Biochemist: What is the target, and what are we starting from?

Structural biologist: It is an ANTAR domain-containing protein from Arthrobacter, and the binder is a 114-residue nanobody. All structures and effects here are predictions, with no binding measurements behind them.

Biochemist: The target sequence is: MRGSIMETYPFVDAGMWELKYQELLLRFEQERAKVGQLYEALASRDVIGQAKGVLMERHRLDADSAFQLLMLASSRTNLKLHEVARKLVTTGVLVAPEP

The starting nanobody is: QVQLVESGGGLVQAEGSLRLSCLVSGDISNFIYLGWYRQAPGKQREFVARILSSGSIEYADSVRGRFTISKDNSKKTLYLQMGSLQPEDTAVYYCRLLTLYDYWGQGTQVTVSS

Co-folded model of the target and the binder:
Amino acid sequence: MRGSIMETYPFVDAGMWELKYQELLLRFEQERAKVGQLYEALASRDVIGQAKGVLMERHRLDADSAFQLLMLASSRTNLKLHEVARKLVTTGVLVAPEP
Amino acid sequence: QVQLVESGGGLVQAEGSLRLSCLVSGDISNFIYLGWYRQAPGKQREFVARILSSGSIEYADSVRGRFTISKDNSKKTLYLQMGSLQPEDTAVYYCRLLTLYDYWGQGTQVTVSS
Repeated sequence: MRGSIMETYPFVDAGMWELKYQELLLRFEQERAKVGQLYEALASRDVIGQAKGVLMERHRLDADSAFQLLMLASSRTNLKLHEVARKLVTTGVLVAPEP
Repeated sequence: QVQLVESGGGLVQAEGSLRLSCLVSGDISNFIYLGWYRQAPGKQREFVARILSSGSIEYADSVRGRFTISKDNSKKTLYLQMGSLQPEDTAVYYCRLLTLYDYWGQGTQVTVSS
């Protein structure tokens, strides 16, 4: 039977290639997720820095006080800090609950 | 709501002293700073002194060494102790509270005669 030609080929070698392939796929997906997380972190830091600059100019604040104000807005609205920062940068409005 | 009410202004002789008070009504647990500003006739409002929520204190150069800002949390009162007063200190003095919102008092007149 010519269907047994794979018997001259080590089954351990074929099994090793399959395990290597699956391992590589797993590593690729893990690295893709890492890159995505790093891009999100970078974008968040950038927009928070921009928002701090807006508040520093608007209120004559130092960077620490401007950051405190962003954190206060984030806490009182239950929005993530980068979401508050993005809204400020794009609209000029620092989100806040009604007084 | 938050309200600020200044008091303690008046007429004082040069080299005299005066203490301003600012009573804060409402919740101030999340403030960024409390401060004093002043506006002399024909001039723009200018910074005098402030206390940041960190406890740090800042003064304008023109008042450093002569004025002392302080607060009493139990009385919800901000103070400005003004010493060695000069005619150029004549102004309306305003209390300011910065939170998520920007609050100002109505002001108290300080007049320093020569």

Where is the site?

Structural biologist: On the target, it runs from His59 through the Arg60 to Asp62 loop, along a helix bearing Gln68, Leu69, Leu72 and Arg76, and includes the tail from Leu94 to Pro99. Numbering is sequential along each chain, with no antibody scheme.

Biochemist: The first trial is Ser56Arg, in the binder's CDR2, where serine has no lasting target contact. Is the variant expected to bind less well than the starting design?

Structural biologist: No, it is expected to bind better. Arginine forms a salt bridge with the target's Asp62, probably because it has the reach and charge that serine lacks. This becomes the baseline.

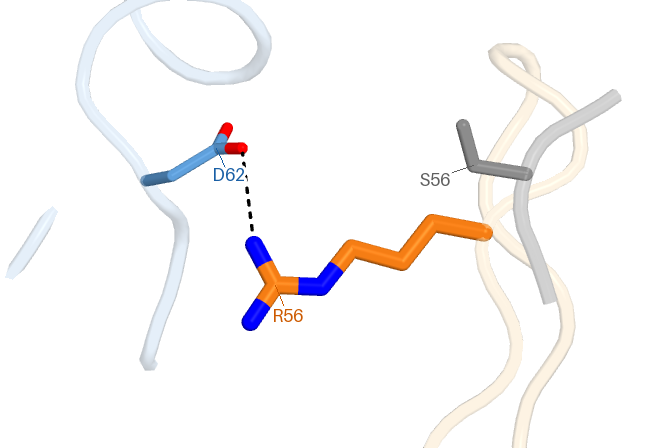
Ser56Arg beside the target's Asp62, with the old side chain gray, the new one orange and target residues blue. In every panel, a dashed line is a polar contact in that particular model; the text counts only contacts that most of the models share.

Biochemist: Tyr33 in CDR1 rests against the target's Leu61. Tell me if Tyr33Trp compromises predicted binding.

Structural biologist: Yes, predicted binding suffers. Tryptophan only grazes the target's His59 and Leu61, suggesting that the larger ring fits poorly. Tyrosine stays.

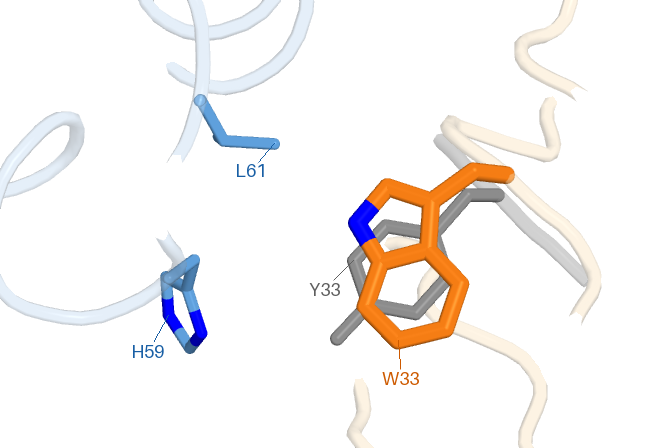
Tyr33Trp with the target's His59 and Leu61.

Biochemist: Leu98 in CDR3 lies against the target's His59. True or false: Leu98Asp is predicted to make a weaker binder.

Structural biologist: True, it is predicted to be far weaker, with no reliable binding arrangement. Burying a charge in place of a hydrophobic side chain is a plausible cause.

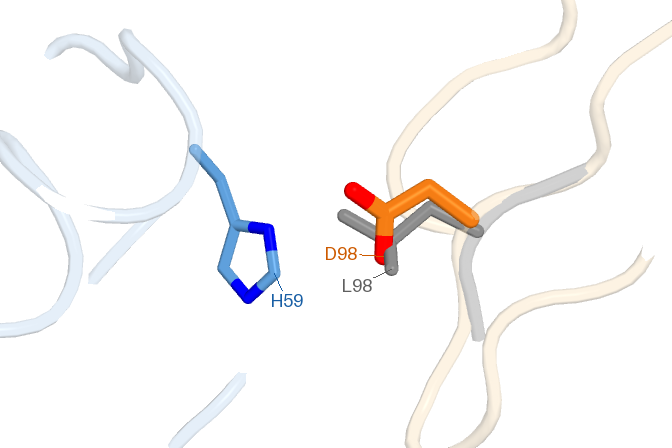
Leu98Asp, laid onto the earlier design's pose, with the target's His59.

Biochemist: Ile32 in CDR1 nestles among the target's Leu61, Gln68 and Leu69. Is Ile32Trp predicted to make the binder stickier?

Structural biologist: No, it is predicted to be less sticky. Tryptophan meets Ser65, Gln68, Leu69 and Leu72 and hydrogen-bonds to Ser65's backbone, but leaves Leu61. The binder gains contacts around His59 and Arg60, yet its Arg50 comes close to that like-charged Arg60, and its Ser53 loses a hydrogen bond to Gln68. The bulk seems to shift the whole interface.

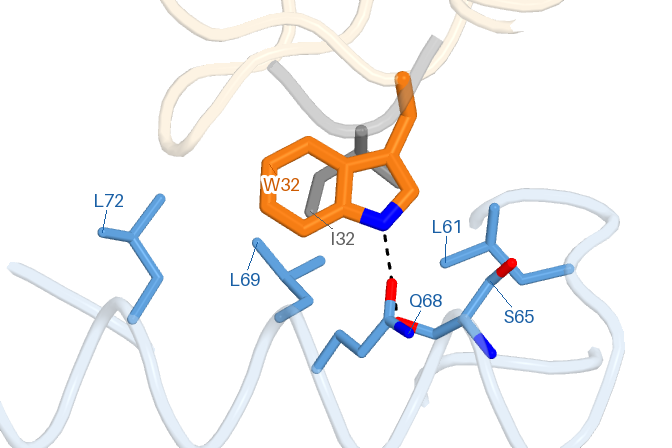
Ile32Trp with the target's Leu61, Ser65, Gln68, Leu69 and Leu72.

Biochemist: Asn30, also in CDR1, touches the target's Leu72. Is Asn30Gly expected to bind less well than the baseline?

Structural biologist: No, comparable binding is expected. Glycine merely brushes Leu72 and Arg76, so asparagine apparently contributes little. The baseline is unchanged.

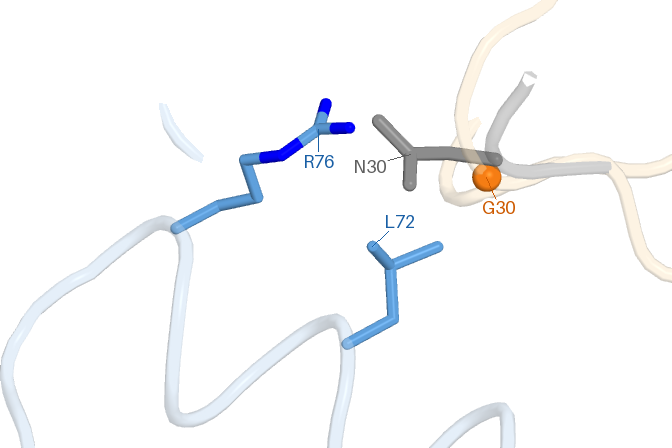
Asn30Gly with the target's Leu72 and Arg76.

Biochemist: Back to Tyr33, against the target's Leu61. Tell me if Tyr33Phe compromises predicted binding.

Structural biologist: It doesn't; it strengthens predicted binding. Phenylalanine keeps that contact, while the binder's Arg96 gains a hydrogen bond to His59 and its Leu98 reaches Leu61. Dropping the hydroxyl may let these neighbours settle closer. Phe33 joins Arg56 in the baseline.

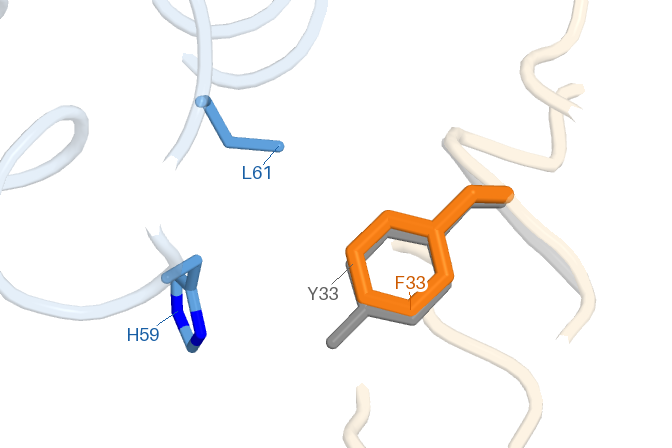
Tyr33Phe with the target's His59 and Leu61.

Biochemist: True or false: Phe33Ala, removing that ring from the target's Leu61, weakens predicted binding.

Structural biologist: True, as modelled. Alanine has no stable contact, and the contacts just gained by Arg96 and Leu98 disappear, although the binder's Ile32 picks up Ser65. The position seems to need a ring of about phenylalanine's size.

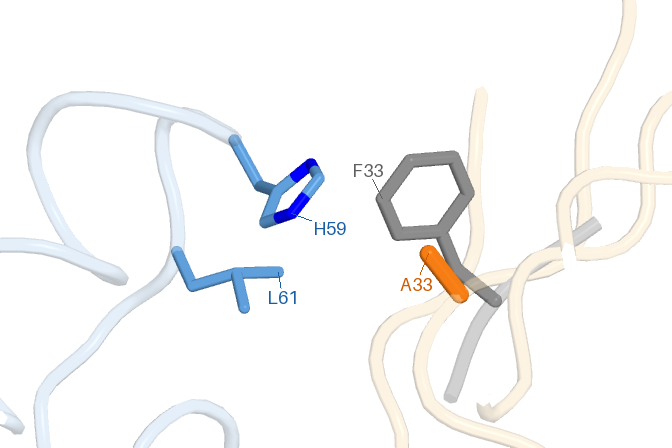
Phe33Ala with the target's His59 and Leu61.

Biochemist: Next is Arg50Tyr+Leu98Ile+Leu100Tyr. The binder's Arg50 hydrogen-bonds to the backbone of the target's Arg60, Leu98 touches His59 and Leu61, and Leu100 sits among Leu72, Ala73, Arg76 and Ala96. Is the variant expected to be stickier?

Structural biologist: No, it is expected to be far less sticky, and no dependable complex emerges. The mutations disturb both ends of the site, but none can be blamed individually.

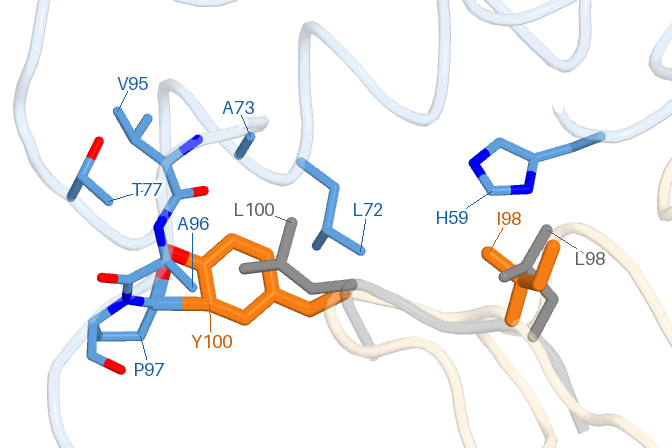
Leu100Tyr+Leu98Ile with target residues including His59, Leu72, Ala73 and Ala96.

Biochemist: Take CDR3's Leu100 alone, between the target's Leu72, Ala73, Arg76 and Ala96. Is Leu100Met expected to bind less well than the baseline?

Structural biologist: Yes, its predicted binding is weaker. Methionine keeps the helix contacts but trades Ala96 for Pro97. Branched leucine may fill the space between helix and tail better than a flexible, straight chain.

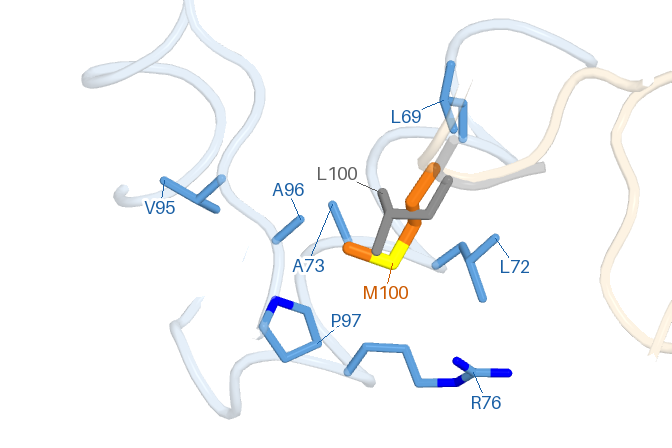
Leu100Met with target residues including Leu72, Ala73, Arg76, Ala96 and Pro97.

Biochemist: Now Asn30Glu+Leu52Thr+Arg56Asn. The binder's Asn30 touches the target's Leu72, Leu52 hardly reaches Ser65, and Arg56 pairs with Asp62. Tell me if this compromises modelled binding.

Structural biologist: It doesn't; predicted binding improves. Glu30 keeps Leu72 and adds a salt bridge to Arg76. Thr52 fits against Leu61, Asp62 and Ser65 and hydrogen-bonds to Asp62, which Asn56 still touches without the salt bridge. The binder's Ser54 also hydrogen-bonds to Asp62, its Ile32 meets Ser65, and its framework Phe47 meets Arg60. Small polar groups seem to suit Asp62, but the credit can't be divided. All three mutations enter the baseline.

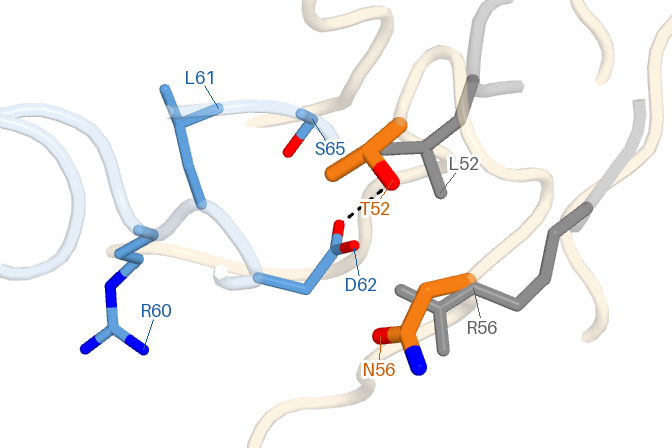
Leu52Thr+Arg56Asn with the target's Arg60, Leu61, Asp62 and Ser65.

Biochemist: Tyr101 in CDR3 lies against the target's Ala96 and Pro99 and hydrogen-bonds to Pro97's backbone. True or false: Tyr101Val weakens computed binding.

Structural biologist: True, by a large predicted margin. Valine holds no lasting contact, presumably being too short to reach the tail. The binder's Thr52 also loses its hydrogen bond and its contacts with Leu61 and Ser65, so the effect appears to spread.

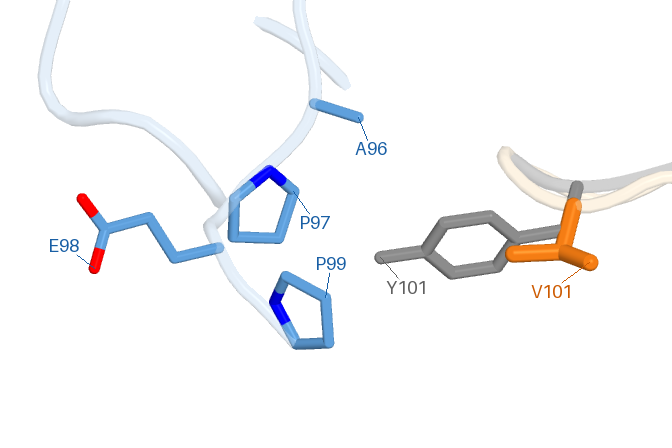
Tyr101Val with the target's Ala96, Pro97, Glu98 and Pro99.

Biochemist: Consider Glu30Tyr+Ser54Glu+Leu98Ile. The binder's Glu30 engages the target's Leu72 and Arg76, Ser54 hydrogen-bonds to Asp62, and Leu98 touches His59. Is this predicted to be stickier?

Structural biologist: No, it is predicted to be much less sticky, with no trustworthy placement on the target. Losing the salt bridge, putting an acid beside Asp62 or reshaping position 98 could each contribute.

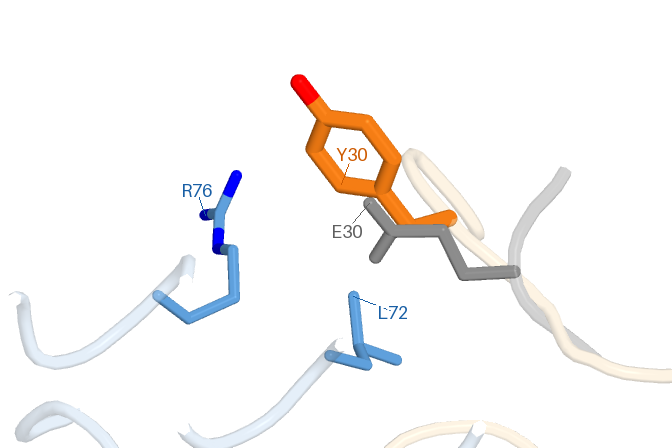
Glu30Tyr with the target's Leu72 and Arg76.

Biochemist: Glu30Asp shortens the side chain that touches the target's Leu72 and pairs with Arg76. Is it expected to bind less well than the baseline?

Structural biologist: Yes, its predicted binding is far weaker. Aspartate keeps both interactions, so the local contacts don't explain it. The binder's Thr52 does lose its hydrogen bond and its hold on Leu61 and Ser65; perhaps the shorter reach pulls the binder out of position.

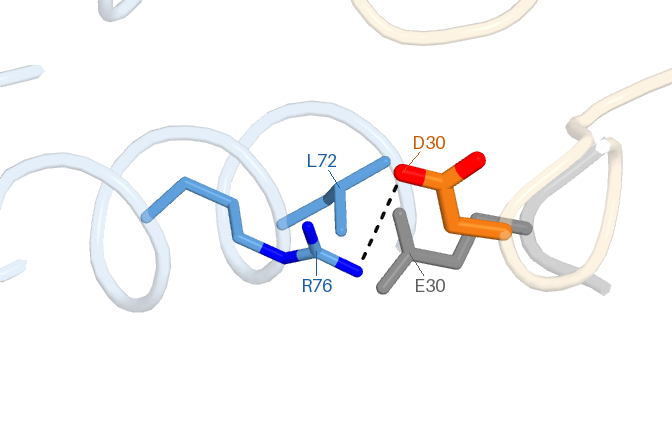
Glu30Asp with the target's Leu72 and Arg76.

Biochemist: Next, Ser54Val+Thr99Ile+Tyr101Trp. The binder's Ser54 hydrogen-bonds to the target's Asp62, Thr99 skims Leu69 and Leu72, and Tyr101 holds Ala96, Pro97 and Pro99. Tell me if predicted binding is compromised.

Structural biologist: Yes, in the prediction it is. Val54 touches Asp64 instead, while Asn56 takes up a hydrogen bond to Asp62. Ile99 still only skims the leucines. Trp101 lies against Val95, Pro97 and Glu98 and hydrogen-bonds to Ala96's backbone. The altered grip on loop or tail may cost more than it returns, but the mutations aren't separable.

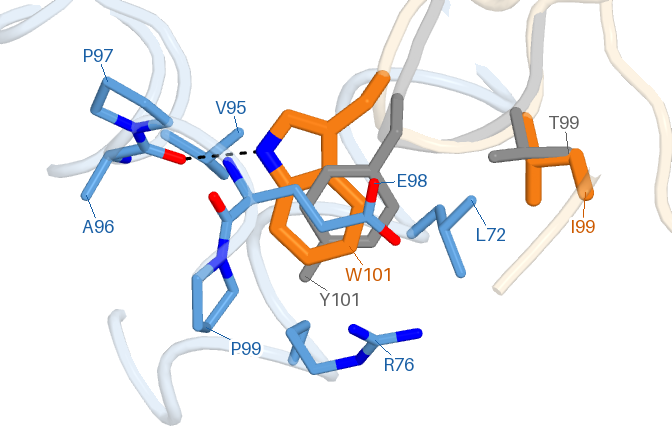
Tyr101Trp+Thr99Ile with the target's Leu72, Arg76 and Val95 through Pro99.

Biochemist: In Ser53Tyr+Arg96Leu+Tyr101Leu, the outgoing residues hydrogen-bond to the target's Gln68, His59 and Pro97 backbone, respectively. True or false: this is predicted to make a weaker binder.

Structural biologist: True, far weaker by prediction, and no convincing bound structure results. Giving up those hydrogen bonds together is a plausible reason, though each mutation's share is unknown.

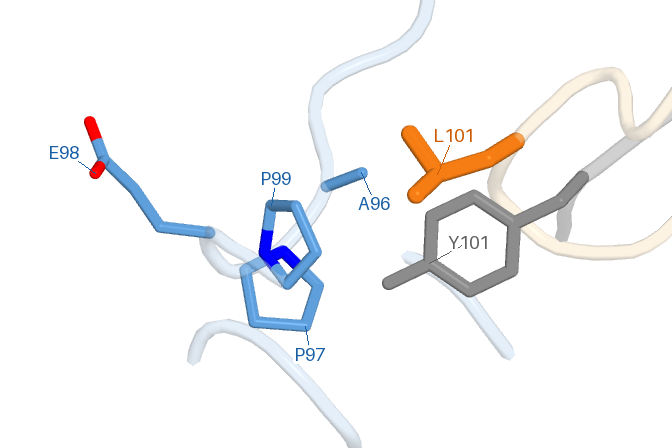
Tyr101Leu with the target's Ala96, Pro97, Glu98 and Pro99.

Biochemist: Back to Glu30, against the target's Leu72 and paired with Arg76. Is Glu30Ser expected to make the binder stickier?

Structural biologist: No, it is expected to be far less sticky. Serine touches Leu72 but offers Arg76 only a neutral hydrogen bond. The binder's Phe47 leaves Arg60, and its Thr52 loses Leu61 and the hydrogen bond to Asp62. As with aspartate, a short side chain seems to unsettle distant contacts.

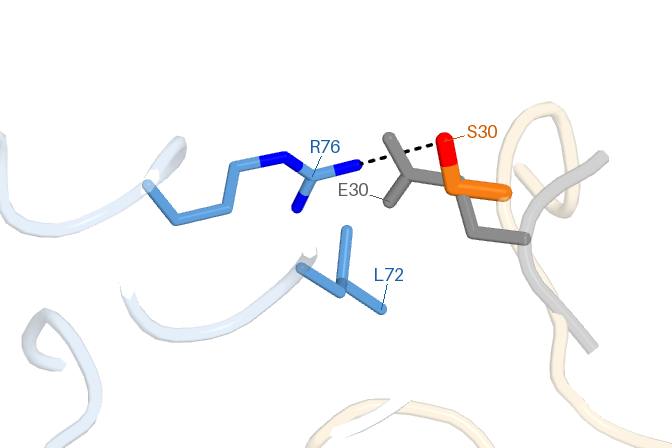
Glu30Ser with the target's Leu72 and Arg76.

Biochemist: Glu30Gly removes the side chain meeting the target's Leu72 and Arg76 altogether. Is it expected to bind less well than the baseline?

Structural biologist: Yes, its predicted binding is much weaker. Glycine scarcely reaches Leu72, the salt bridge goes, and the binder's Ile32 and Phe47 lose contacts. Glycine was a fair substitute for asparagine earlier, but this baseline appears to depend on glutamate's length and charge together.

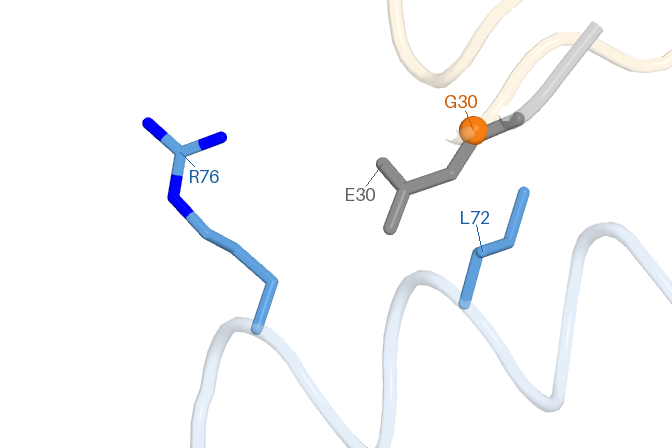
Glu30Gly with the target's Leu72 and Arg76.

Biochemist: Which design is best overall?

Structural biologist: The one carrying Asn30Glu+Tyr33Phe+Leu52Thr+Ser56Asn. It is predicted to bind far better than the start, and its interface is modelled with confidence.

Its sequence is: QVQLVESGGGLVQAEGSLRLSCLVSGDISEFIFLGWYRQAPGKQREFVARITSSGNIEYADSVRGRFTISKDNSKKTLYLQMGSLQPEDTAVYYCRLLTLYDYWGQGTQVTVSS

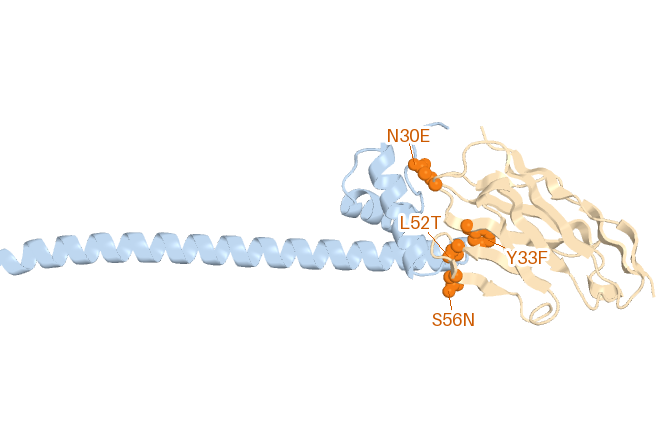
The final complex, with the target pale blue, the binder pale orange and side chains that differ from the start as orange spheres.

Biochemist: So what does this target want from a binder?

Structural biologist: The predictions favor a snug hydrophobic centre with polar anchors around it. The binder's Ile32, Phe33 and Leu98 cover the target's His59, Leu61 and Leu69, while Leu100 fills the space between helix and tail. Position 30 wants a long acid to reach Arg76, and position 101 a tyrosine to hold the proline-rich tail.

Around the target's Asp62, they favor small polar residues, Thr52, Ser54 and Asn56, though only as a set. The binder's Arg50, Ser53 and Arg96 supply hydrogen bonds and its Glu58 pairs with Arg60, but none is tested alone.

They argue against tryptophan at 32 or 33, alanine at 33, aspartate at 98, methionine at 100, valine at 101, and shortening Glu30, even with its charge kept.